# Side-chain preferences of a minibinder against a microsporidian RRP4 protein

A phenylalanine projects from a helix of the target, the RRP4 S1 domain-containing protein from Microsporidia, and offers an aromatic surface in a site built mostly from loops. A 63-residue minibinder faces this site with its second and third helices and the loop between them. The structures and all effects on binding come from a prediction model, so they are plausible estimates and have not been measured.

Target sequence: MKTLLLPGEDVLESEGYIRGHGTQLRGSCIASTYFGRPRITNKLVTVDPMFPLKYSPEVGDVVVGRVIGIHNKKWKMELNSKADVYLGLSAINLPGTVQRRKQESDEISMRDFFEIDDLVVSEVQKVGRNGVAALHTRSDKYGKLGPGLLVFVPHFLLEPLKTRFLSNGSVEVIVGCNGYIWVGRGCKDSSTFTEITSVVSGIKAMVSQNKRVNVERLLKKTP

Starting binder sequence: MSKEILEEIRKQSMEDQIALLQFLGFRIGQMPLPEDPAARKELQEVVEEGVAMLEELKRRRAQ

Modelled complex:
């Protein structure tokens, strides 16, 4: 049996085996749907992708996510991860640091802080044994993001950056470790959405050409 | 796909080699399997060499 499988390659004959995750039936054989390594456990055949596009959270990572659920004093965050990710009510900062801790009724309207579909920049606080991660926004630079555009770049195309928070005055960019990049208006009164779309188009062009993406260099190109 | 792409990758820094090999592996995983047996064999050889390169680079980085 091969130790590495490409999509569409046969793992083994299906007789006597159970098809699991990452496989499909192809004629009389179980075949891989991923580029990855096969695993057989008690007649169950699985293939895990070796080069997943999914982000694997690490403590200290700055990430950009979208709120997709509110339940049990937590916001469920979508950020291109395999396992669930949550931002807890107790893990956020409010104006006037800790002022809101004394108000037990704050759980009444979690939507006053973050709503479904809000984009939030946060940091990974911990990762459990099951891969489920907890985020926090306990810094003034974290929190709800304003109007802007979100673009995805596979994490392996991103060039290393000294900081995740970039600006050229006209445009503000936040580069999540998860590959979500938010591009919004800068602090200048003359900032326009045309400048935002120009930056996003530049990023998309690099990705479509399979080029490494350097956001700092892109922002230094001033019209 | 040929082994020439691996030679171009070898010219880069260690961190860039790792990133490029990961990208190449992702792109290969998005490709349909070649129907031509000779092309399929060549791709498999590139894949085996690329994975071996990546594993060695990660080992060196961990030191």
């Amino acid at each position: 049996m091969k130790t590495l499988l490409l999509p569409g390659e046969d793992v083994l004959e299906s007789e006597g085996y159970i098809r699991g995750h990452g496989t499909q039936l192809r004629g009389s054989c179980i075949a891989s749907t991923y580029f990855g390594r096969p695993r057989i456990t008690n007649k169950l055949v699985t293939v895990d992708p070796m080069f997943p596009l999914k982000y694997s959270p690490e403590v200290g990572d700055v990430v950009v996510g979208r709120v997709i659920g509110i339940h049990n004093k937590k916001w469920k965050m979508e950020l291109n991860s395999k396992a669930d990710v949550y931002l807890g009510l107790s893990a956020i900062n409010l104006p006037g640091t800790v002022q809101r801790r004394k108000q037990e009724s704050d759980e009444i309207s979690m939507r006053d802080f973050f709503e479904i579909d809000d984009l939030v920049v946060s940091e990974v606080q911990k990762v459990g044994r099951n891969g489920v991660a907890a985020l926090h926004t306990r810094s003034d630079k974290y929190g709800k993001l304003g109007p802007g555009l979100l673009v995805f770049v596979p994490h392996f195309l991103l060039e290393p950056l000294k900081t995740r928070f970039l600006s050229n005055g006209s445009v503000e960019v936040i580069v999540g470790c998860n590959g979500y990049i938010w591009v919004g208006r800068g602090c200048k009164d003359s900032s326009t959405f045309t400048e935002i779309t120009s930056v996003v188009s530049g990023i998309k062009a690099m990705v479509s050409q399979n080029k490494r993406v350097n956001v700092e260099r892109l922002l230094k190109k001033t019209p | 796909m040929s082994k020439e792409i691996l030679e171009e990758i070898r010219k880069q820094s260690m961190e860039d080699q790792i990133a490029l090999l990961q990208f190449l592996g992702f792109r290969i995983g998005q490709m349909p399997l070649p129907e031509d047996p000779a092309a399929r064999k060549e791709l498999q050889e590139v894949v085996e060499e690329g994975v071996a390169m990546l594993e060695e680079l990660k080992r060196r980085r961990a030191q």

The phenylalanine is target Phe156. In the starting complex, binder helix 2 lies against it and reaches target Phe35, Phe51, Leu53, Leu157, Asn210 and Arg212. Helix 3 covers target Leu4, Leu6, Phe35, Met50 and Phe51. Salt bridges join binder Asp16 to target Arg212 and binder Glu55 to target Arg37.

Each step makes one change to the template, meaning the best binder so far, and is compared with it. A change is carried forward only if it improves the prediction.

## Helix 2 beside target Arg212

With p.Ala19Met, predicted binding is much weaker. Binder Ala19 rests its methyl group against target Arg212, whereas the methionine variant cannot be placed on the target with confidence. The space beside the arginine may be too shallow for a long side chain. The starting design remains the template.

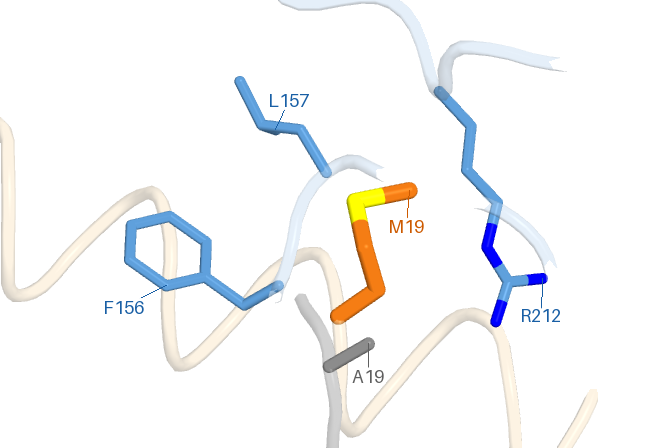
The p.Ala19Met change, with the old side chain in gray, the new one in orange, and target Phe156, Leu157 and Arg212 in blue. Dashes in these pictures mark polar contacts in a single prediction; the text goes by what most predictions agree on, which may be fewer bonds.

## Helix 3 and the loop before it

The p.Glu48Trp variant is expected to be a much weaker binder. Binder Glu48, on helix 3, only grazes target Thr3 and Leu4, and no reliable complex emerges with tryptophan there. Such marginal contacts do not explain so large an effect, although a bulky ring may be hard to accommodate at this edge.

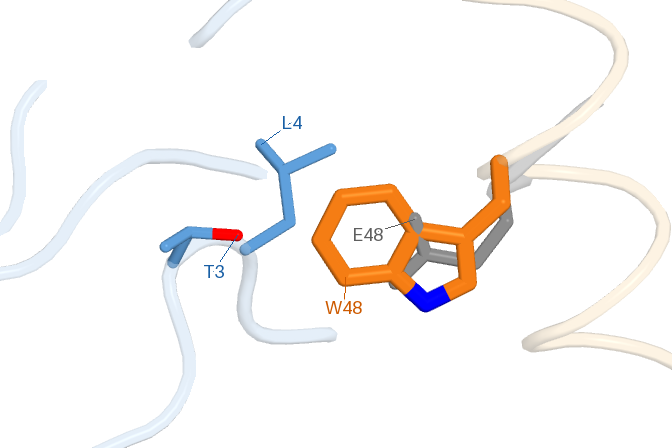
Binder p.Glu48Trp beside target Thr3 and Leu4.

Predicted binding is far weaker after p.Val51Tyr. Binder Val51, one turn further along the helix, fits against target Leu4 and Met50, a nonpolar pairing that suits its compact side chain. Tyrosine leaves the binding mode uncertain, probably because its ring and hydroxyl extend beyond the available space.

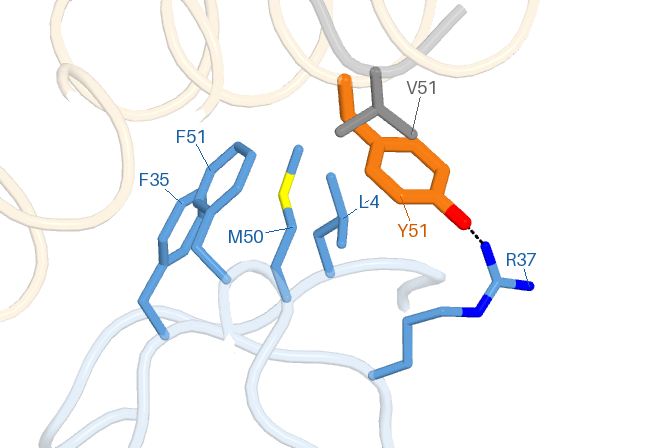
The p.Val51Tyr change among target Leu4, Phe35, Arg37, Met50 and Phe51.

The next step, p.Met31Val, gives weaker predicted binding. Binder Met31 lies in the connecting loop and makes only glancing contact with target Pro7, and the valine variant has no dependable placement. The contacts offer little explanation, though a side chain branched next to the backbone could alter the shape of the loop. The template is unchanged.

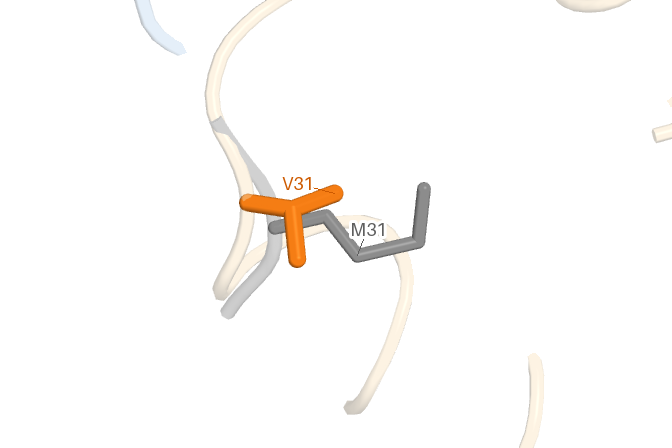
The p.Met31Val change, with no target residue near enough to be drawn.

## Helix 2 between target Phe156 and Phe35

With p.Phe23Asn, predicted binding is stronger. Binder Phe23 lies against target Phe156, Leu157 and Asn210. Asparagine keeps the contacts with Phe156 and Leu157 and forms a hydrogen bond to Asn210, which a phenyl ring cannot do in the same way. Nearby, binder Asp16 gains close contact with target Arg212, as does binder Leu20 with target Lys211. The small amide appears to suit this boundary between nonpolar and polar surface, and it may let the helix settle closer. Asn23 enters the template.

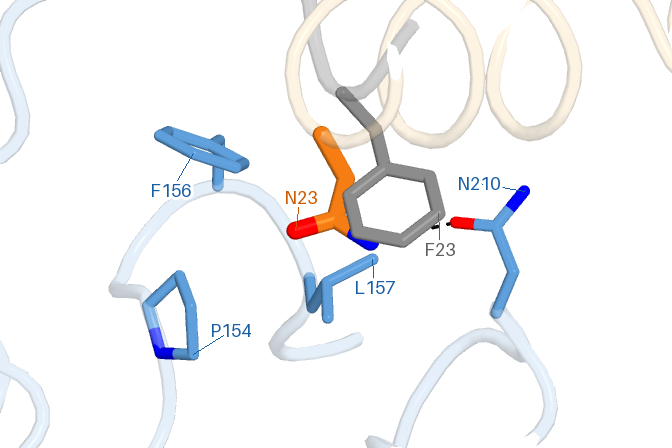
Binder p.Phe23Asn with target Pro154, Phe156, Leu157 and Asn210.

The design carrying p.Ile28Leu is expected to be a weaker binder than this new template. Both isoleucine and leucine touch target Phe35, so the contacts alone do not distinguish them. The two are the same size but branch at different points, and isoleucine may match the ring more closely. Binder Ile28 stays.

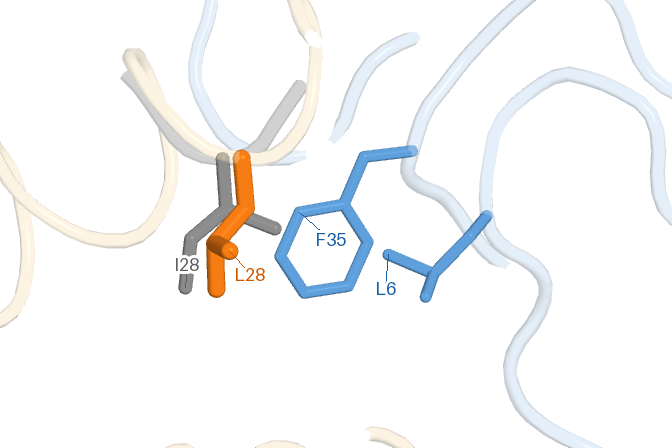
The p.Ile28Leu change next to target Leu6 and Phe35.

For p.Gly25Phe, predicted binding is much weaker. Binder Gly25 is just within reach of target Phe35 and Phe51. An added ring could in principle stack with these, but the variant yields no trustworthy complex. The helix may pass too close to the target here to leave room for it.

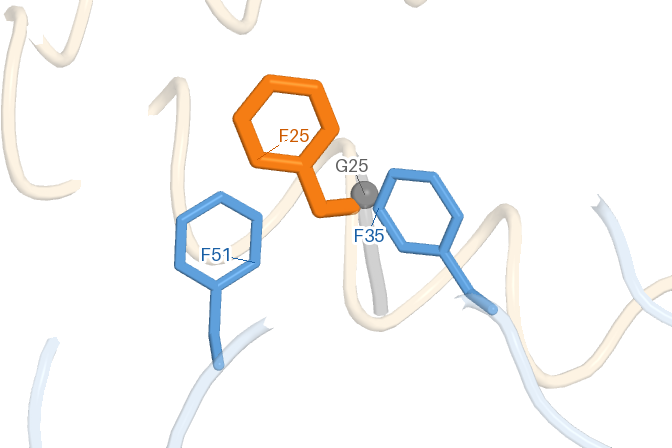
Binder p.Gly25Phe with target Phe35 and Phe51.

The change p.Phe26Asp makes predicted binding far weaker. In the template, binder Phe26 lies against target Leu53 and Phe156, and with aspartate the position of the binder becomes uncertain. The likely cost is twofold: a large hydrophobic surface is lost, and a carboxylate that prefers water is set against nonpolar side chains.

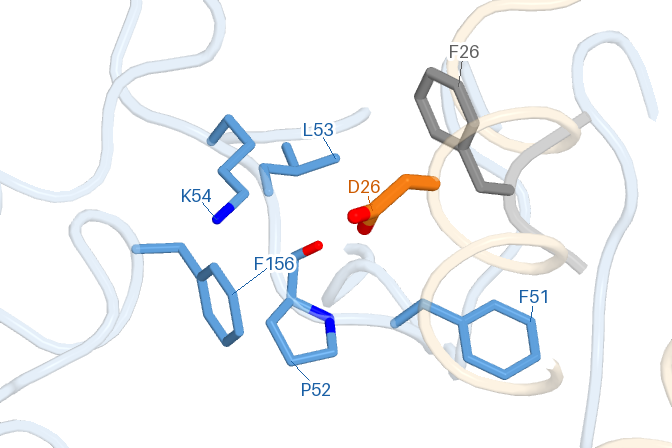
The p.Phe26Asp change among target Phe51, Pro52, Leu53, Lys54 and Phe156.

A much weaker binder is expected from p.Ala19Thr. The contact between binder Ala19 and target Arg212 gives way to a complex that cannot be modelled reliably. Threonine is considerably smaller than methionine, which suggests that even modest added bulk is unwelcome. Its lower preference for helices may add to the cost.

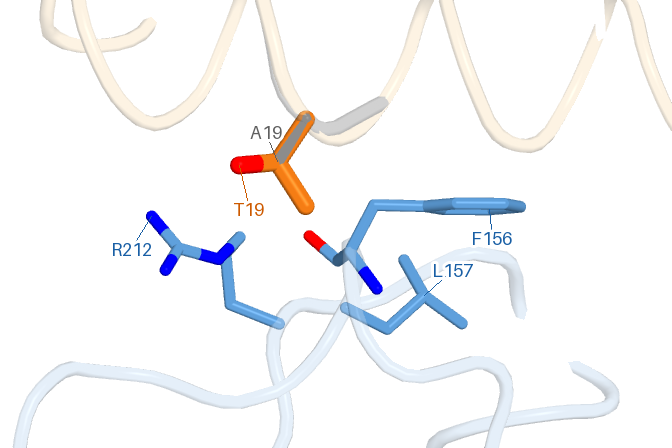
The p.Ala19Thr variant laid onto the template's pose, with target Phe156, Leu157 and Arg212.

After p.Gly29Trp, predicted binding is much weaker. Binder Gly29, toward the end of helix 2, lightly brushes target Pro7 and Phe35, and the tryptophan variant finds no convincing position on the target. The light contact of glycine probably reflects its lack of a side chain and need not signal a cavity large enough for an indole.

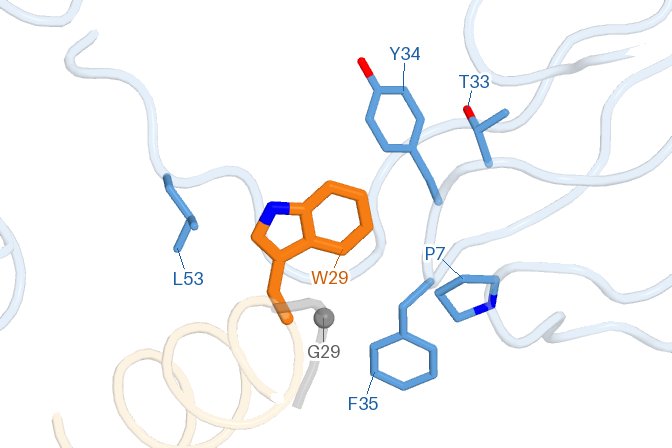
Binder p.Gly29Trp with target Pro7, Thr33, Tyr34, Phe35 and Leu53.

## The surfaces at target Phe51 and Arg212

The p.Leu54Arg variant is expected to be a far weaker binder. Binder Leu54, on helix 3, makes a hydrophobic contact with target Phe51, while the arginine variant lacks a well-defined binding mode. Arginine can pair with aromatic rings, but its length and charge seem a poor substitute for leucine in this setting.

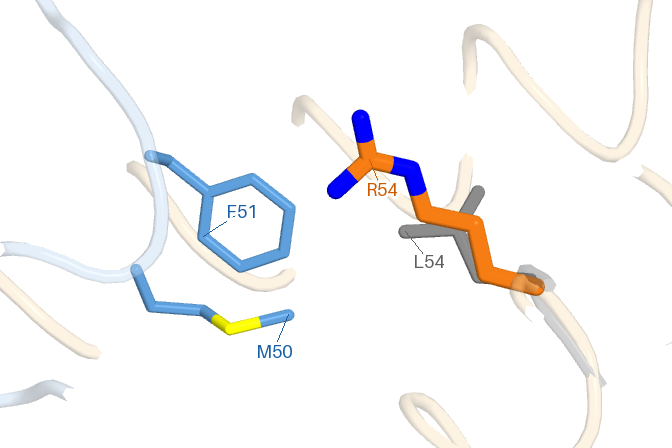
The p.Leu54Arg change beside target Met50 and Phe51.

With p.Ala19Glu, predicted binding is much weaker. Because binder Ala19 touches target Arg212, glutamate might seem well placed for a salt bridge, yet no reliable complex results. Nonpolar, polar and acidic replacements all fare poorly here, which points to size as the shared problem. The template keeps alanine.

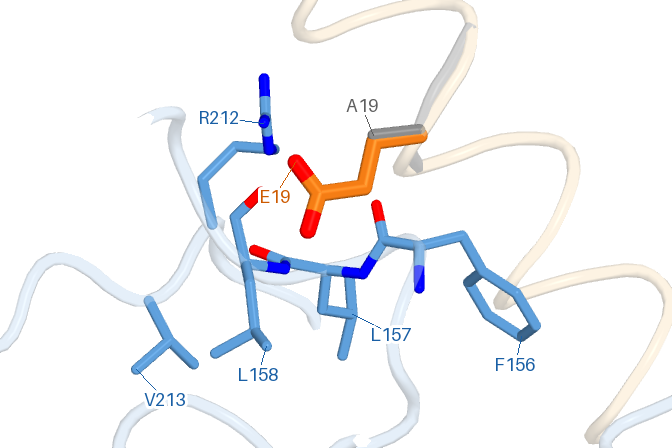
The p.Ala19Glu variant laid onto the template's pose, with target Phe156, Leu157, Leu158, Arg212 and Val213.

## Helix 3 over target Leu6 and Phe35

Predicted binding is stronger with p.Val47Ala. In the template, binder Val47 touches target Leu6 and Phe35, and alanine retains only the contact with Phe35. Its neighbours on the helix gain, however: binder Gln44 now meets target Leu6 and Glu9, and binder Val51 reaches target Phe51. A smaller side chain may allow helix 3 to seat better, and alanine also favors helical structure. Ala47 joins Asn23 in the template.

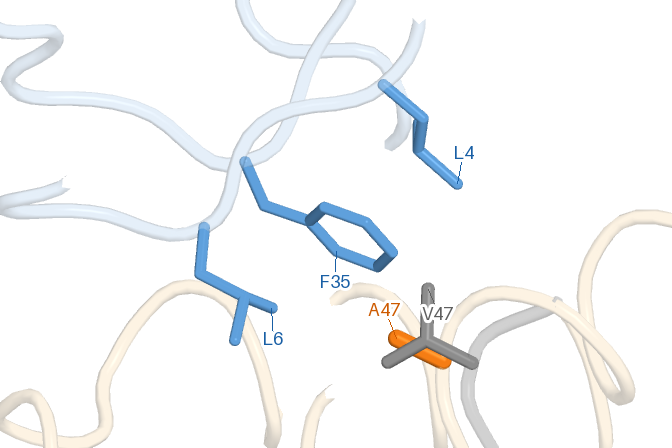
Binder p.Val47Ala with target Leu4, Leu6 and Phe35.

## The middle of helix 2

The step to p.Asn23Leu gives what is expected to be a weaker binder. Leucine still touches target Phe156, Leu157 and Asn210, but the hydrogen bond to Asn210 is gone. Binder Leu20 also loses contact with target Asn210 and Lys211, and binder Asp16 no longer fits closely against target Arg212. Both leucine and phenylalanine trail asparagine, supporting the inference that a small polar group is worth more here than extra hydrophobic surface. Asn23 is retained.

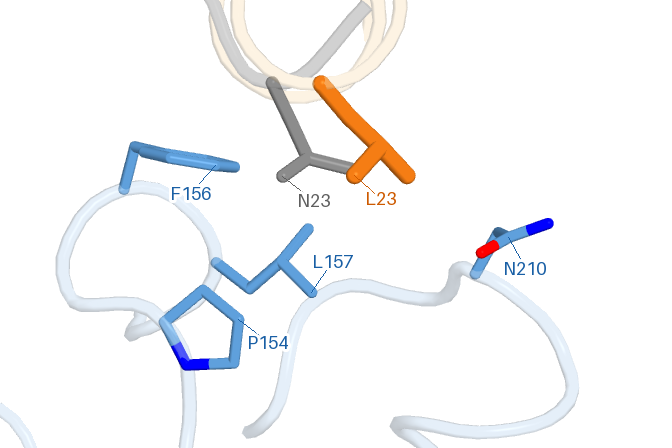
The p.Asn23Leu change among target Pro154, Phe156, Leu157 and Asn210.

For p.Gly25His, predicted binding is weaker. Histidine lies against target Phe35 and Phe51, which glycine hardly reaches, and binder Phe26 gains a contact with target Pro154. On helix 3, binder Gln44 loses its close contact with target Glu9. Making room for the imidazole may shift the binder enough to outweigh the added contacts, and the change is not kept.

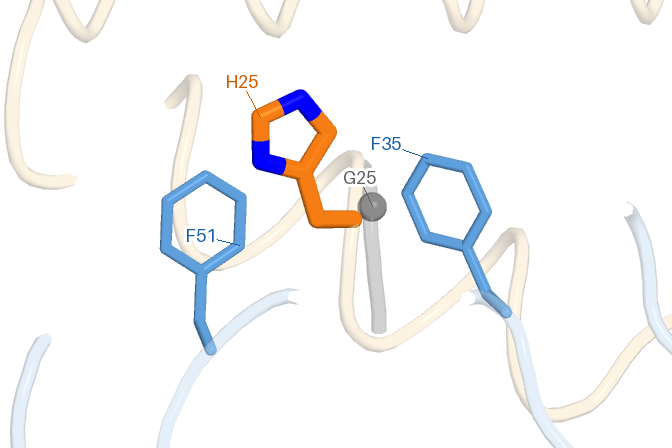
Binder p.Gly25His beside target Phe35 and Phe51.

The p.Gly25Ile variant is expected to be a much weaker binder. Isoleucine likewise engages target Phe35 and Phe51, and binder Phe26 again reaches target Pro154, but binder Val51 loses touch with target Phe51. Phenylalanine, histidine and isoleucine all fall behind glycine, which suggests that bulk here disturbs the way the two helices share the target's aromatic surface. Gly25 stays in the template.

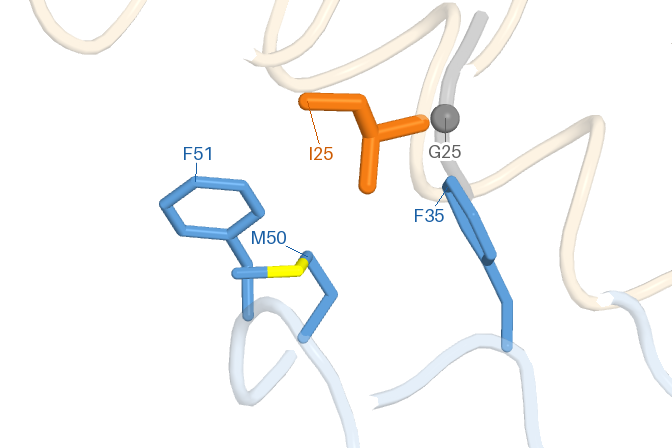
The p.Gly25Ile change with target Phe35, Met50 and Phe51.

With p.Gln22Phe, predicted binding is stronger. In the current template, binder Gln22 contacts only target Phe156. Phenylalanine keeps that contact and extends to target Phe51 and Pro52. Aromatic rings pack well against each other and against proline, so the new side chain plausibly spans this nonpolar patch better than a flexible amide does. The change is kept.

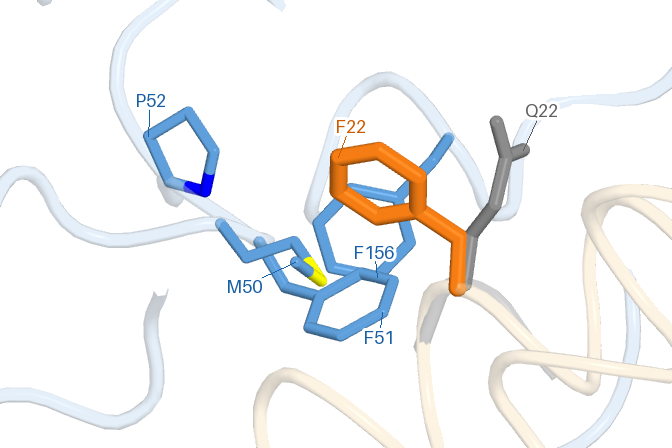
Binder p.Gln22Phe among target Met50, Phe51, Pro52 and Phe156.

## The whole interface

The best design of the series combines p.Gln22Phe, p.Phe23Asn and p.Val47Ala. It is expected to be a much stronger binder than the starting design, and its interface is modelled with confidence.

Final binder sequence: MSKEILEEIRKQSMEDQIALLFNLGFRIGQMPLPEDPAARKELQEVAEEGVAMLEELKRRRAQ

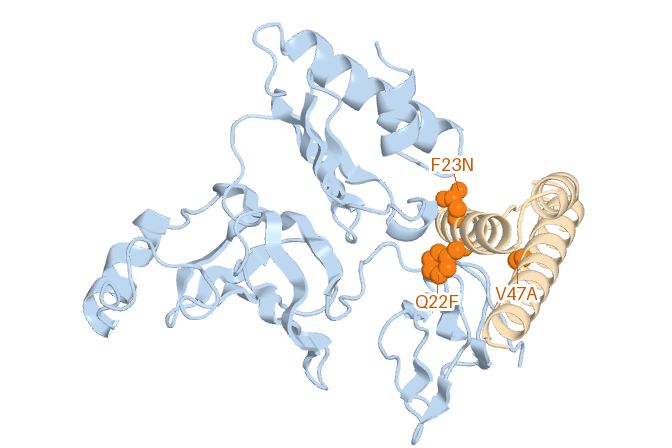
The final complex, with the target in pale blue, the binder in pale orange, and the side chains that differ from the start as orange spheres.

On binder helix 2, the predictions favor aromatic side chains at positions 22 and 26, where they share target Phe156 and extend over target Phe51, Pro52 and Leu53. Position 23 does best with asparagine, which touches the same phenylalanine while hydrogen bonding to target Asn210. At position 28, isoleucine is preferred to leucine against target Phe35.

On helix 3, they favor nonpolar side chains of modest size: binder Ala47 against target Phe35, binder Val51 against target Leu4, Met50 and Phe51, and binder Leu54 against target Phe51. Binder Leu33, Leu43 and Gln44 cover target Leu6, and Gln44 also hydrogen bonds to target Glu9. The salt bridges from binder Asp16 to target Arg212 and from binder Glu55 to target Arg37 persist, although Asp16 also lies near the like charge of target Glu159. None of these supporting positions is varied, so their individual contributions are unknown.

The predictions disfavor anything larger than alanine at binder position 19, bulky replacements for Gly25 or Gly29, and large rings at positions 48 and 51. They also disfavor aspartate for Phe26, arginine for Leu54 and valine for Met31. Overall, they favor a binder that lays aromatic rings over the patch around target Phe156, offers a polar partner to target Asn210, and keeps its side chains small where the helices appear to run closest to the target.